The starting design is a nanobody (VHH) of 119 residues that sits against a helix and the neighboring loops of its target, an HMA domain-containing protein from a Verrucomicrobiota bacterium. Every structure and outcome described here is a computational prediction, not a measurement.

Target sequence: MKRTLFSIAVLLAFALAGCRREDVRTLTLELPGISPQETNKISAALSPYSGVKKDSFRWDFARGTLTLAYDSMQIAGANIRMAIEETGVRVVWPKKTEKRAGH

Starting design: QVKLQESGGGLVQPGESLTLSCAVSVRDLEIFFLGWYRQAPGKQREMVASISKSGYTDYLDSVKGRFTVSRDNTKNTVKLQMNSLKPEDTAIYYCNALIRPGGTINAYWGQGTQVTVSS

Residues are numbered sequentially along each chain, not by an antibody scheme. The binder's Phe33, in CDR1, lies against target Tyr49, Asn79 and Met82. CDR2 follows the target helix, with hydrogen bonds to Asn79 and Glu86. In CDR3, the backbone of Ile105 pairs with that of target Pro48 and Ser50, while framework Met47 rests on target Ala76 and Ala78. Each mutant is made from, and compared with, the best design so far, called the reference.

## Phe32Pro

Phe32 in CDR1 only grazes target Tyr49. Replacing it with proline is predicted to improve binding, and the mutant becomes the reference. Pro32 touches Tyr49 just as lightly, but neighboring Phe33 gains contact with target Ala83. Proline restricts the backbone and may help position that ring.

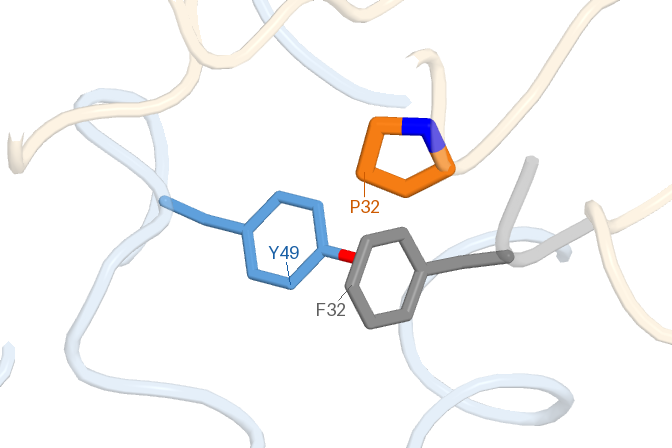
Phe32Pro beside target Tyr49, with the old side chain in gray, the new one in orange and the target in blue. Dashes in these pictures mark polar contacts in a single prediction; the text counts only contacts that most of the models share.

## Ser54Asn

Ser54 in CDR2 forms a hydrogen bond to target Glu86. Asparagine performs about equally in silico, so the reference stays. Asn54 keeps the bond, suggesting that either small donor can serve. Elsewhere, binder Arg45 reaches target Met73 and Phe33 loses target Ala83.

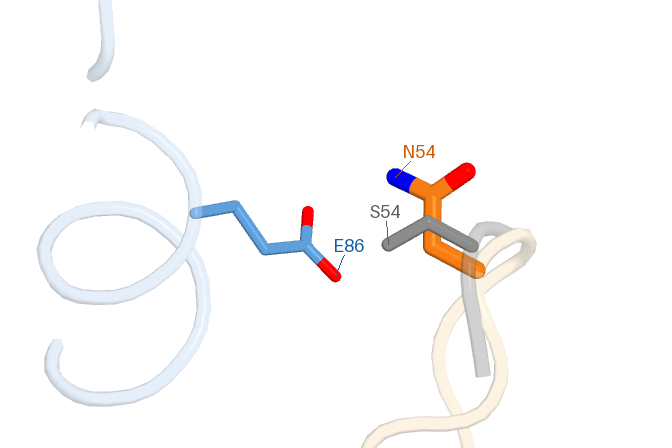
Ser54Asn beside target Glu86.

## Ser54Ala + Asp58Asn + Thr104Ile

In the reference, Ser54 bonds to target Glu86, Asp58 in CDR2 lies against target Ala78 and Met82, and Thr104 in CDR3 brushes target Pro48. The combination is computed to be unfavorable.

Ala54 hardly reaches Glu86, Asn58 contacts target Ala78 and Trp93, and Ile104 meets target Ser50. Binder Tyr56 also comes away from target Met82 and Glu85. A looser fit along the helix may be responsible, though no single substitution can be blamed.

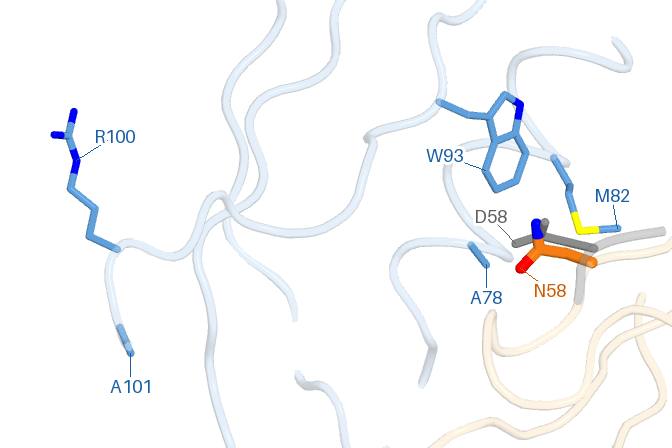
Asp58Asn with target Ala78, Met82, Trp93, Arg100 and Ala101.

## Ser50Phe

The binder's Ser50, in CDR2, is hydrogen-bonded to target Asn79. Phenylalanine here is predicted to destabilize the complex. The ring makes only glancing contact with target Ala76, Asn79 and Met82, and binder Met47 loses target Ala78. The mutant apparently gives up a polar bond without gaining useful packing.

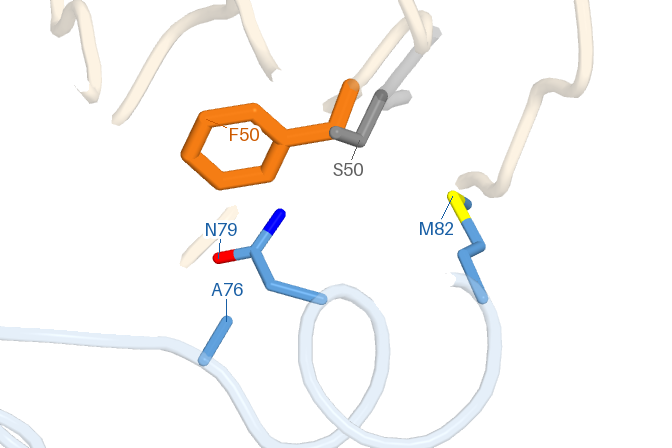
Ser50Phe with target Ala76, Asn79 and Met82.

## Pro32Ala + Leu98Gln + Ala107Gly

Pro32 grazes target Tyr49. In CDR3, Leu98 nestles against target Tyr49, Ile75 and Asn79, while Ala107 rests on target Gln74 and bonds to it through its own backbone. This mutant underperforms by a wide margin in silico.

The binder shifts on the target. Ala32 has no lasting contact, Gln98 bonds to the backbone of Gln74, and Gly107 scarcely touches that residue. Binder Met47 and Tyr56 lose target Ala78 and Glu86, respectively. Reduced packing and more flexible loops are plausible causes, but the three effects cannot be separated.

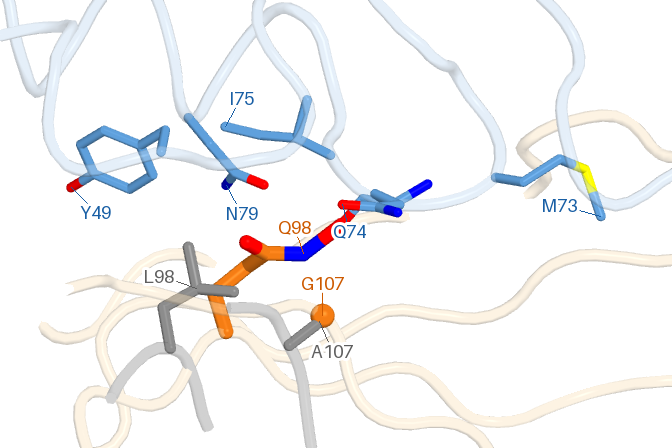
Leu98Gln + Ala107Gly with target Tyr49, Met73, Gln74, Ile75 and Asn79.

## Tyr56Val

Tyr56 in CDR2 spans target Met82, Glu85 and Glu86. Valine is roughly equivalent by the score and is not adopted. It reaches only Met82, binder Ser52 and Ser54 lose their bonds to Glu86, and Phe33 leaves target Ala83. A new hydrogen bond from framework Gln44 to target Arg25 may compensate, although the contacts do not fully explain the tie.

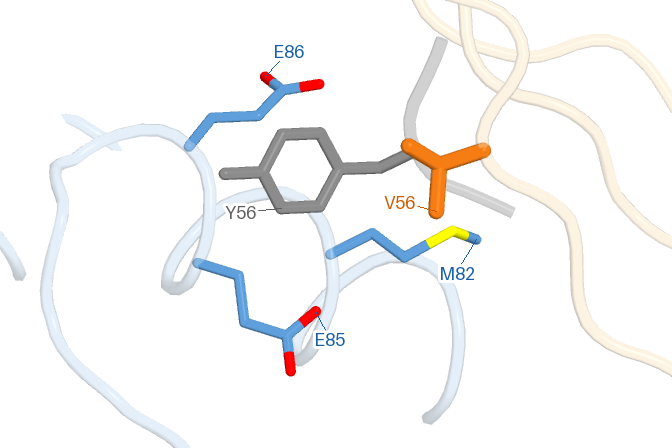
Tyr56Val with target Met82, Glu85 and Glu86.

## Ser52Ile

Ser52 in CDR2 donates a hydrogen bond to target Glu86. Isoleucine is predicted to impair binding severely. The mutant cannot be placed reliably on the target, so its contacts are unknown. A branched hydrocarbon cannot replace the hydroxyl's bond and may also crowd the helix.

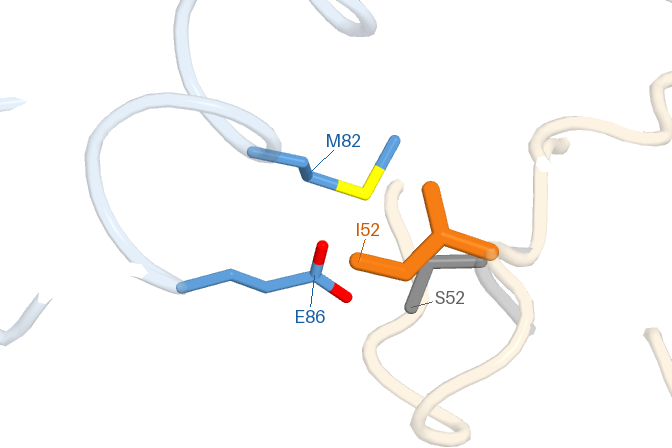
Ser52Ile laid onto the earlier design's pose, with target Met82 and Glu86.

## Asp58Ala

Asp58 holds a carboxylate against target Ala78 and Met82. Trimming it to alanine is predicted to stabilize the complex, and the substitution joins Pro32 in the reference. Ala58 contacts target Met82 and Trp93, and framework Asp61 now reaches target Lys96. This largely nonpolar patch probably prefers a neighbor that has no charge to strip of water.

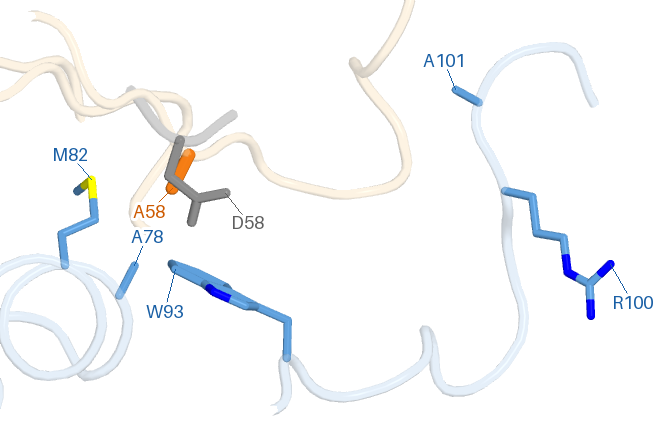
Asp58Ala with target Ala78, Met82, Trp93, Arg100 and Ala101.

## Ala107Glu

Ala107 sits against target Gln74 and makes a backbone hydrogen bond to it. By the score, glutamate is far inferior. Glu107 still touches Gln74, but the bond is gone, as is the contact between binder Met47 and target Ala76. The longer, charged side chain may prevent a close approach to this target loop.

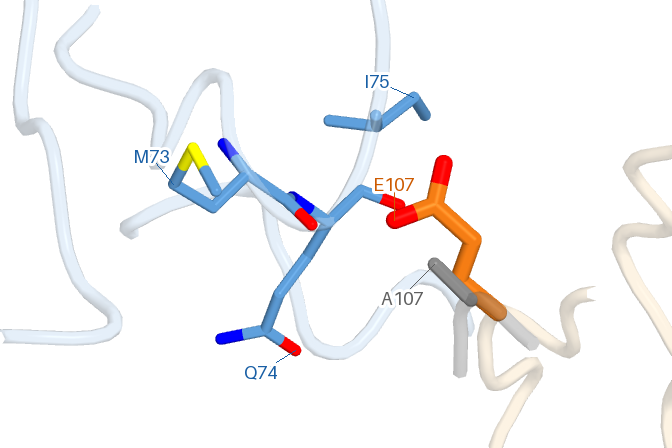
Ala107Glu with target Met73, Gln74 and Ile75.

## Phe33Ile + Gly103Ser + Ile105Val

Phe33 contacts target Tyr49, Asn79 and Met82. In CDR3, Gly103 brushes target Pro48, while Ile105 lies on target Pro48 and Tyr49 and makes backbone bonds to target Pro48 and Ser50. Together the substitutions are computed to be strongly unfavorable.

Ser103 and Val105 keep the old contacts, but Ile33 loses Tyr49 and the binder moves. Binder Ser50 and Ser52 replace Tyr56 and Ala58 against Met82, and Ala58 also leaves target Trp93. The contacts point toward position 33, although this mutant does not isolate it.

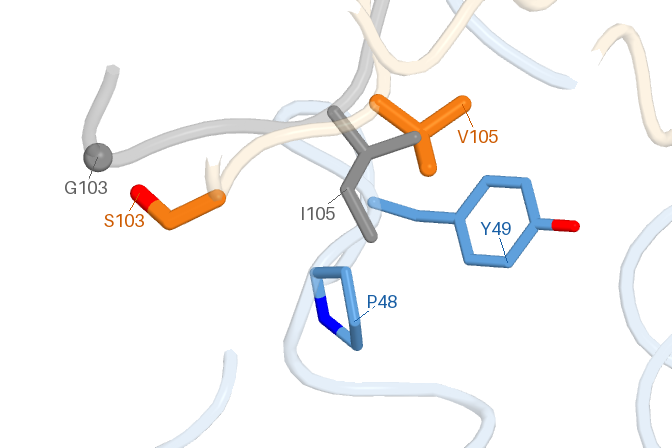
Gly103Ser + Ile105Val with target Pro48 and Tyr49.

## Phe33Ile with Ala58 present

Here the only residue changed is Phe33, which bridges target Tyr49 in the loop and Asn79 and Met82 in the helix. Isoleucine underperforms in silico. It keeps the two helix contacts but loses Tyr49, and binder Ser50 and Ser52 again take over Met82 from Tyr56 and Ala58. The shorter side chain seems unable to fill the ring's space. Because the triple mutant fares worse still, its CDR3 substitutions may carry an added cost.

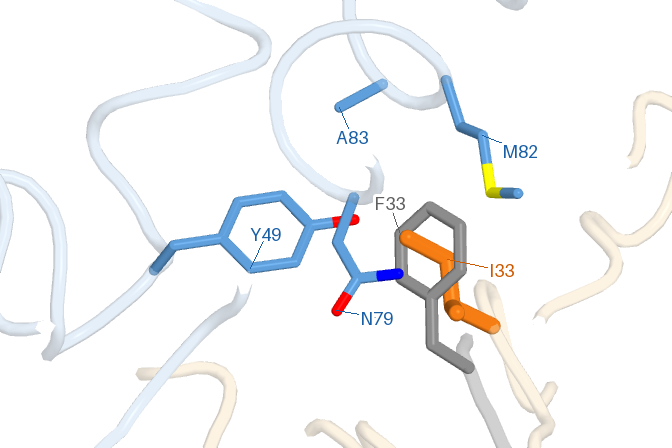
Phe33Ile with target Tyr49, Asn79, Met82 and Ala83.

## Phe33Trp

The same phenyl ring, set among target Tyr49, Asn79 and Met82, becomes an indole. This is predicted to destabilize the complex greatly. Trp33 bonds to Tyr49 and retains the other two contacts, and binder Trp109 gains a bond to the backbone of target Met73. However, Ser52 and Ser54 lose their bonds to target Glu86, and Tyr56 leaves target Glu85. The larger ring may lever CDR2 away from the helix.

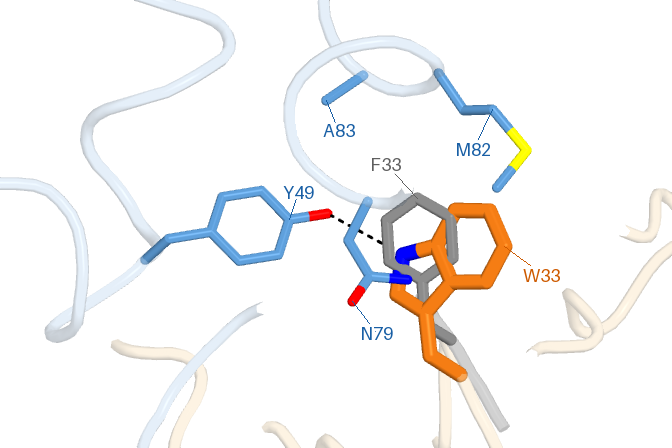
Phe33Trp with target Tyr49, Asn79, Met82 and Ala83.

## Ser54Lys + Ala58Tyr + Leu98Asn

Ser54 bonds to target Glu86, Ala58 touches target Met82 and Trp93, and Leu98 lies against target Tyr49, Ile75 and Asn79. The mutant outperforms the reference in silico, and all three substitutions are carried forward.

Lys54 rests against Glu86, trading the hydrogen bond for a nearby opposite charge. Tyr58 covers target Ala78 as well as Met82 and Trp93, although binder Met47 loses Ala78. Asn98 forms hydrogen bonds to target Asn79 and the backbone of target Gln74. Each change is chemically plausible, but the gain can be credited only to the set.

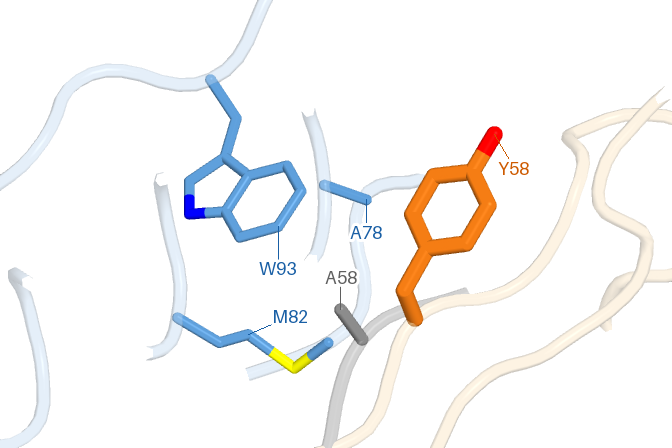
Ala58Tyr with target Ala78, Met82 and Trp93.

## Ser50Val

Binder Ser50 still bonds to target Asn79, a partner it now shares with Asn98. Valine is predicted to impair binding sharply. It only skims target Ala78, Asn79 and Met82, while Phe33 loses target Ala83 and Tyr56 loses target Glu85 and Glu86. Since both a modest and a large nonpolar residue fare poorly here, the hydroxyl probably matters, perhaps along with serine's small size.

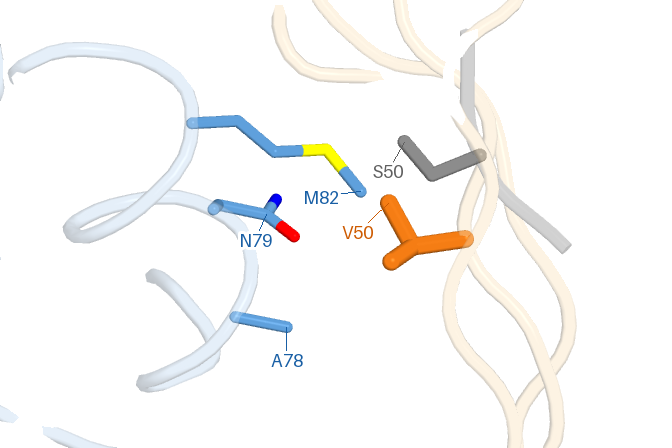
Ser50Val with target Ala78, Asn79 and Met82.

## Phe33Ile with Tyr58 present

In the current reference, Phe33 touches target Tyr49, Asn79, Met82 and Ala83. Isoleucine in this setting is far inferior by the score. It retains only Tyr49 and Asn79, and the binder settles differently: Tyr56 and Tyr58 leave target Met82, and Asn98 loses its bond to target Gln74. The phenyl ring appears to set the spacing on which CDR2 and CDR3 contacts depend.

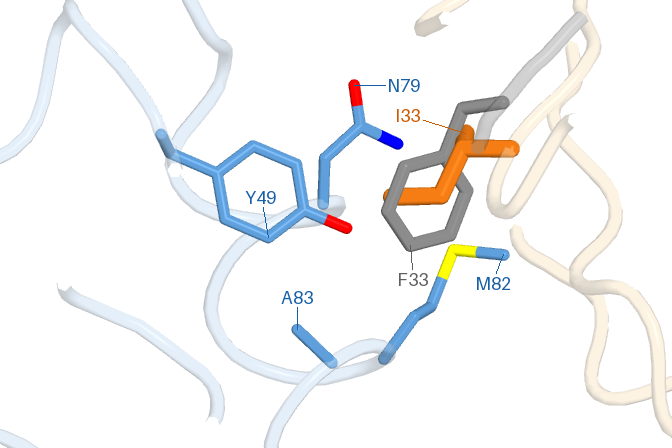
Phe33Ile amid target Tyr49, Asn79, Met82 and Ala83.

## Phe33Ile + Tyr56Phe + Tyr58Ala

All three original rings meet target Met82. Phe33 also touches target Tyr49, Asn79 and Ala83, Tyr56 touches target Glu85 and Glu86, and Tyr58 touches target Ala78 and Trp93. The combination is computed to be highly unfavorable.

With the binder displaced, Ile33 keeps Tyr49 and Asn79, Phe56 keeps Met82 and Glu86, and Ala58 only grazes Ala78 and Met82. Binder Asn98 loses both its hydrogen bonds. New framework bonds, from Tyr37 to the backbone of target Ala76 and from Gln44 to target Arg25, evidently do not compensate. Phe33Ile alone is already very costly, so the share of the other two is unclear.

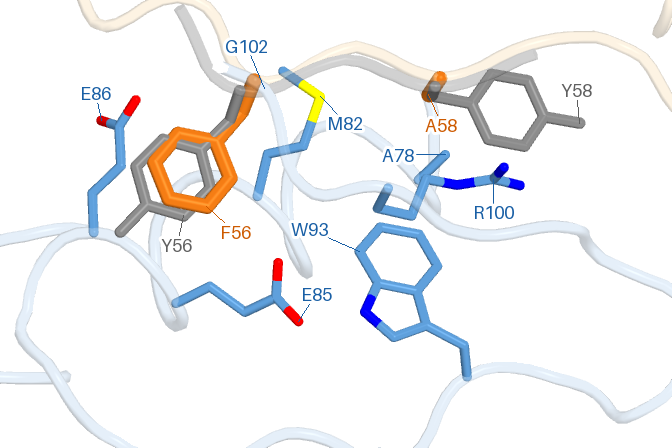
Tyr56Phe + Tyr58Ala with target residues including Ala78, Met82, Glu85, Glu86 and Trp93.

## Tyr58Val

Tyr58 covers target Ala78, Met82 and Trp93. Substituting valine is predicted to destabilize the complex. Val58 touches the same residues, but binder Tyr56 loses target Glu85. The smaller side chain probably buries less of the patch and may give Tyr56 less support.

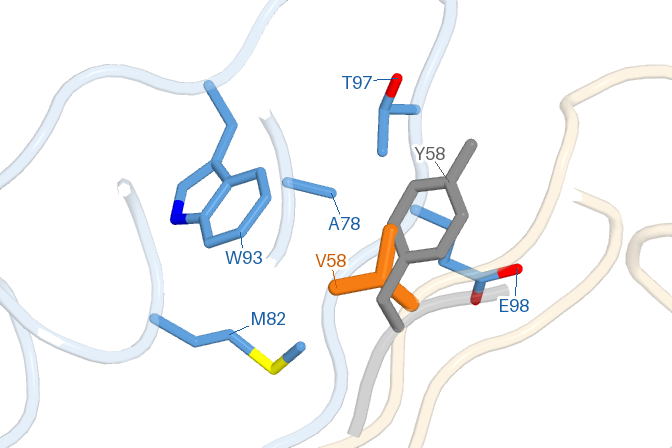
Tyr58Val with target residues including Ala78, Met82 and Trp93.

## The final design and what the target favors

The best design overall is Phe32Pro + Ser54Lys + Asp58Tyr + Leu98Asn. It is far superior to the starting design by the score, and its interface is predicted with confidence.

Final design: QVKLQESGGGLVQPGESLTLSCAVSVRDLEIPFLGWYRQAPGKQREMVASISKKGYTYYLDSVKGRFTVSRDNTKNTVKLQMNSLKPEDTAIYYCNANIRPGGTINAYWGQGTQVTVSS

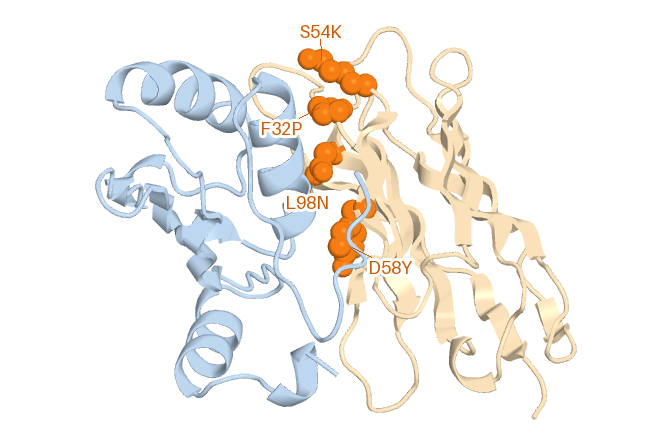
The whole final complex, with the target in pale blue, the binder in pale orange and the side chains that differ from the start as orange spheres.

The predictions favor phenylalanine at binder position 33, bridging target Tyr49 and the helix around Met82, with proline just before it. They favor serines at binder positions 50 and 52 to bond with target Asn79 and Glu86. At position 58, an uncharged residue suits the target's Ala78, Met82 and Trp93 patch, with alanine preferred to aspartate and tyrosine to valine. Lys54 and Asn98 are favored as a group with Tyr58. In CDR3, the best design keeps the backbone pairing of Ile105 and a small Ala107 against target Gln74.

Binder positions 54 and 56 look more tolerant, accepting asparagine and valine, respectively. The changes to avoid, according to the predictions, are isoleucine or tryptophan at 33, larger nonpolar side chains at 50 or 52, and glutamate at 107.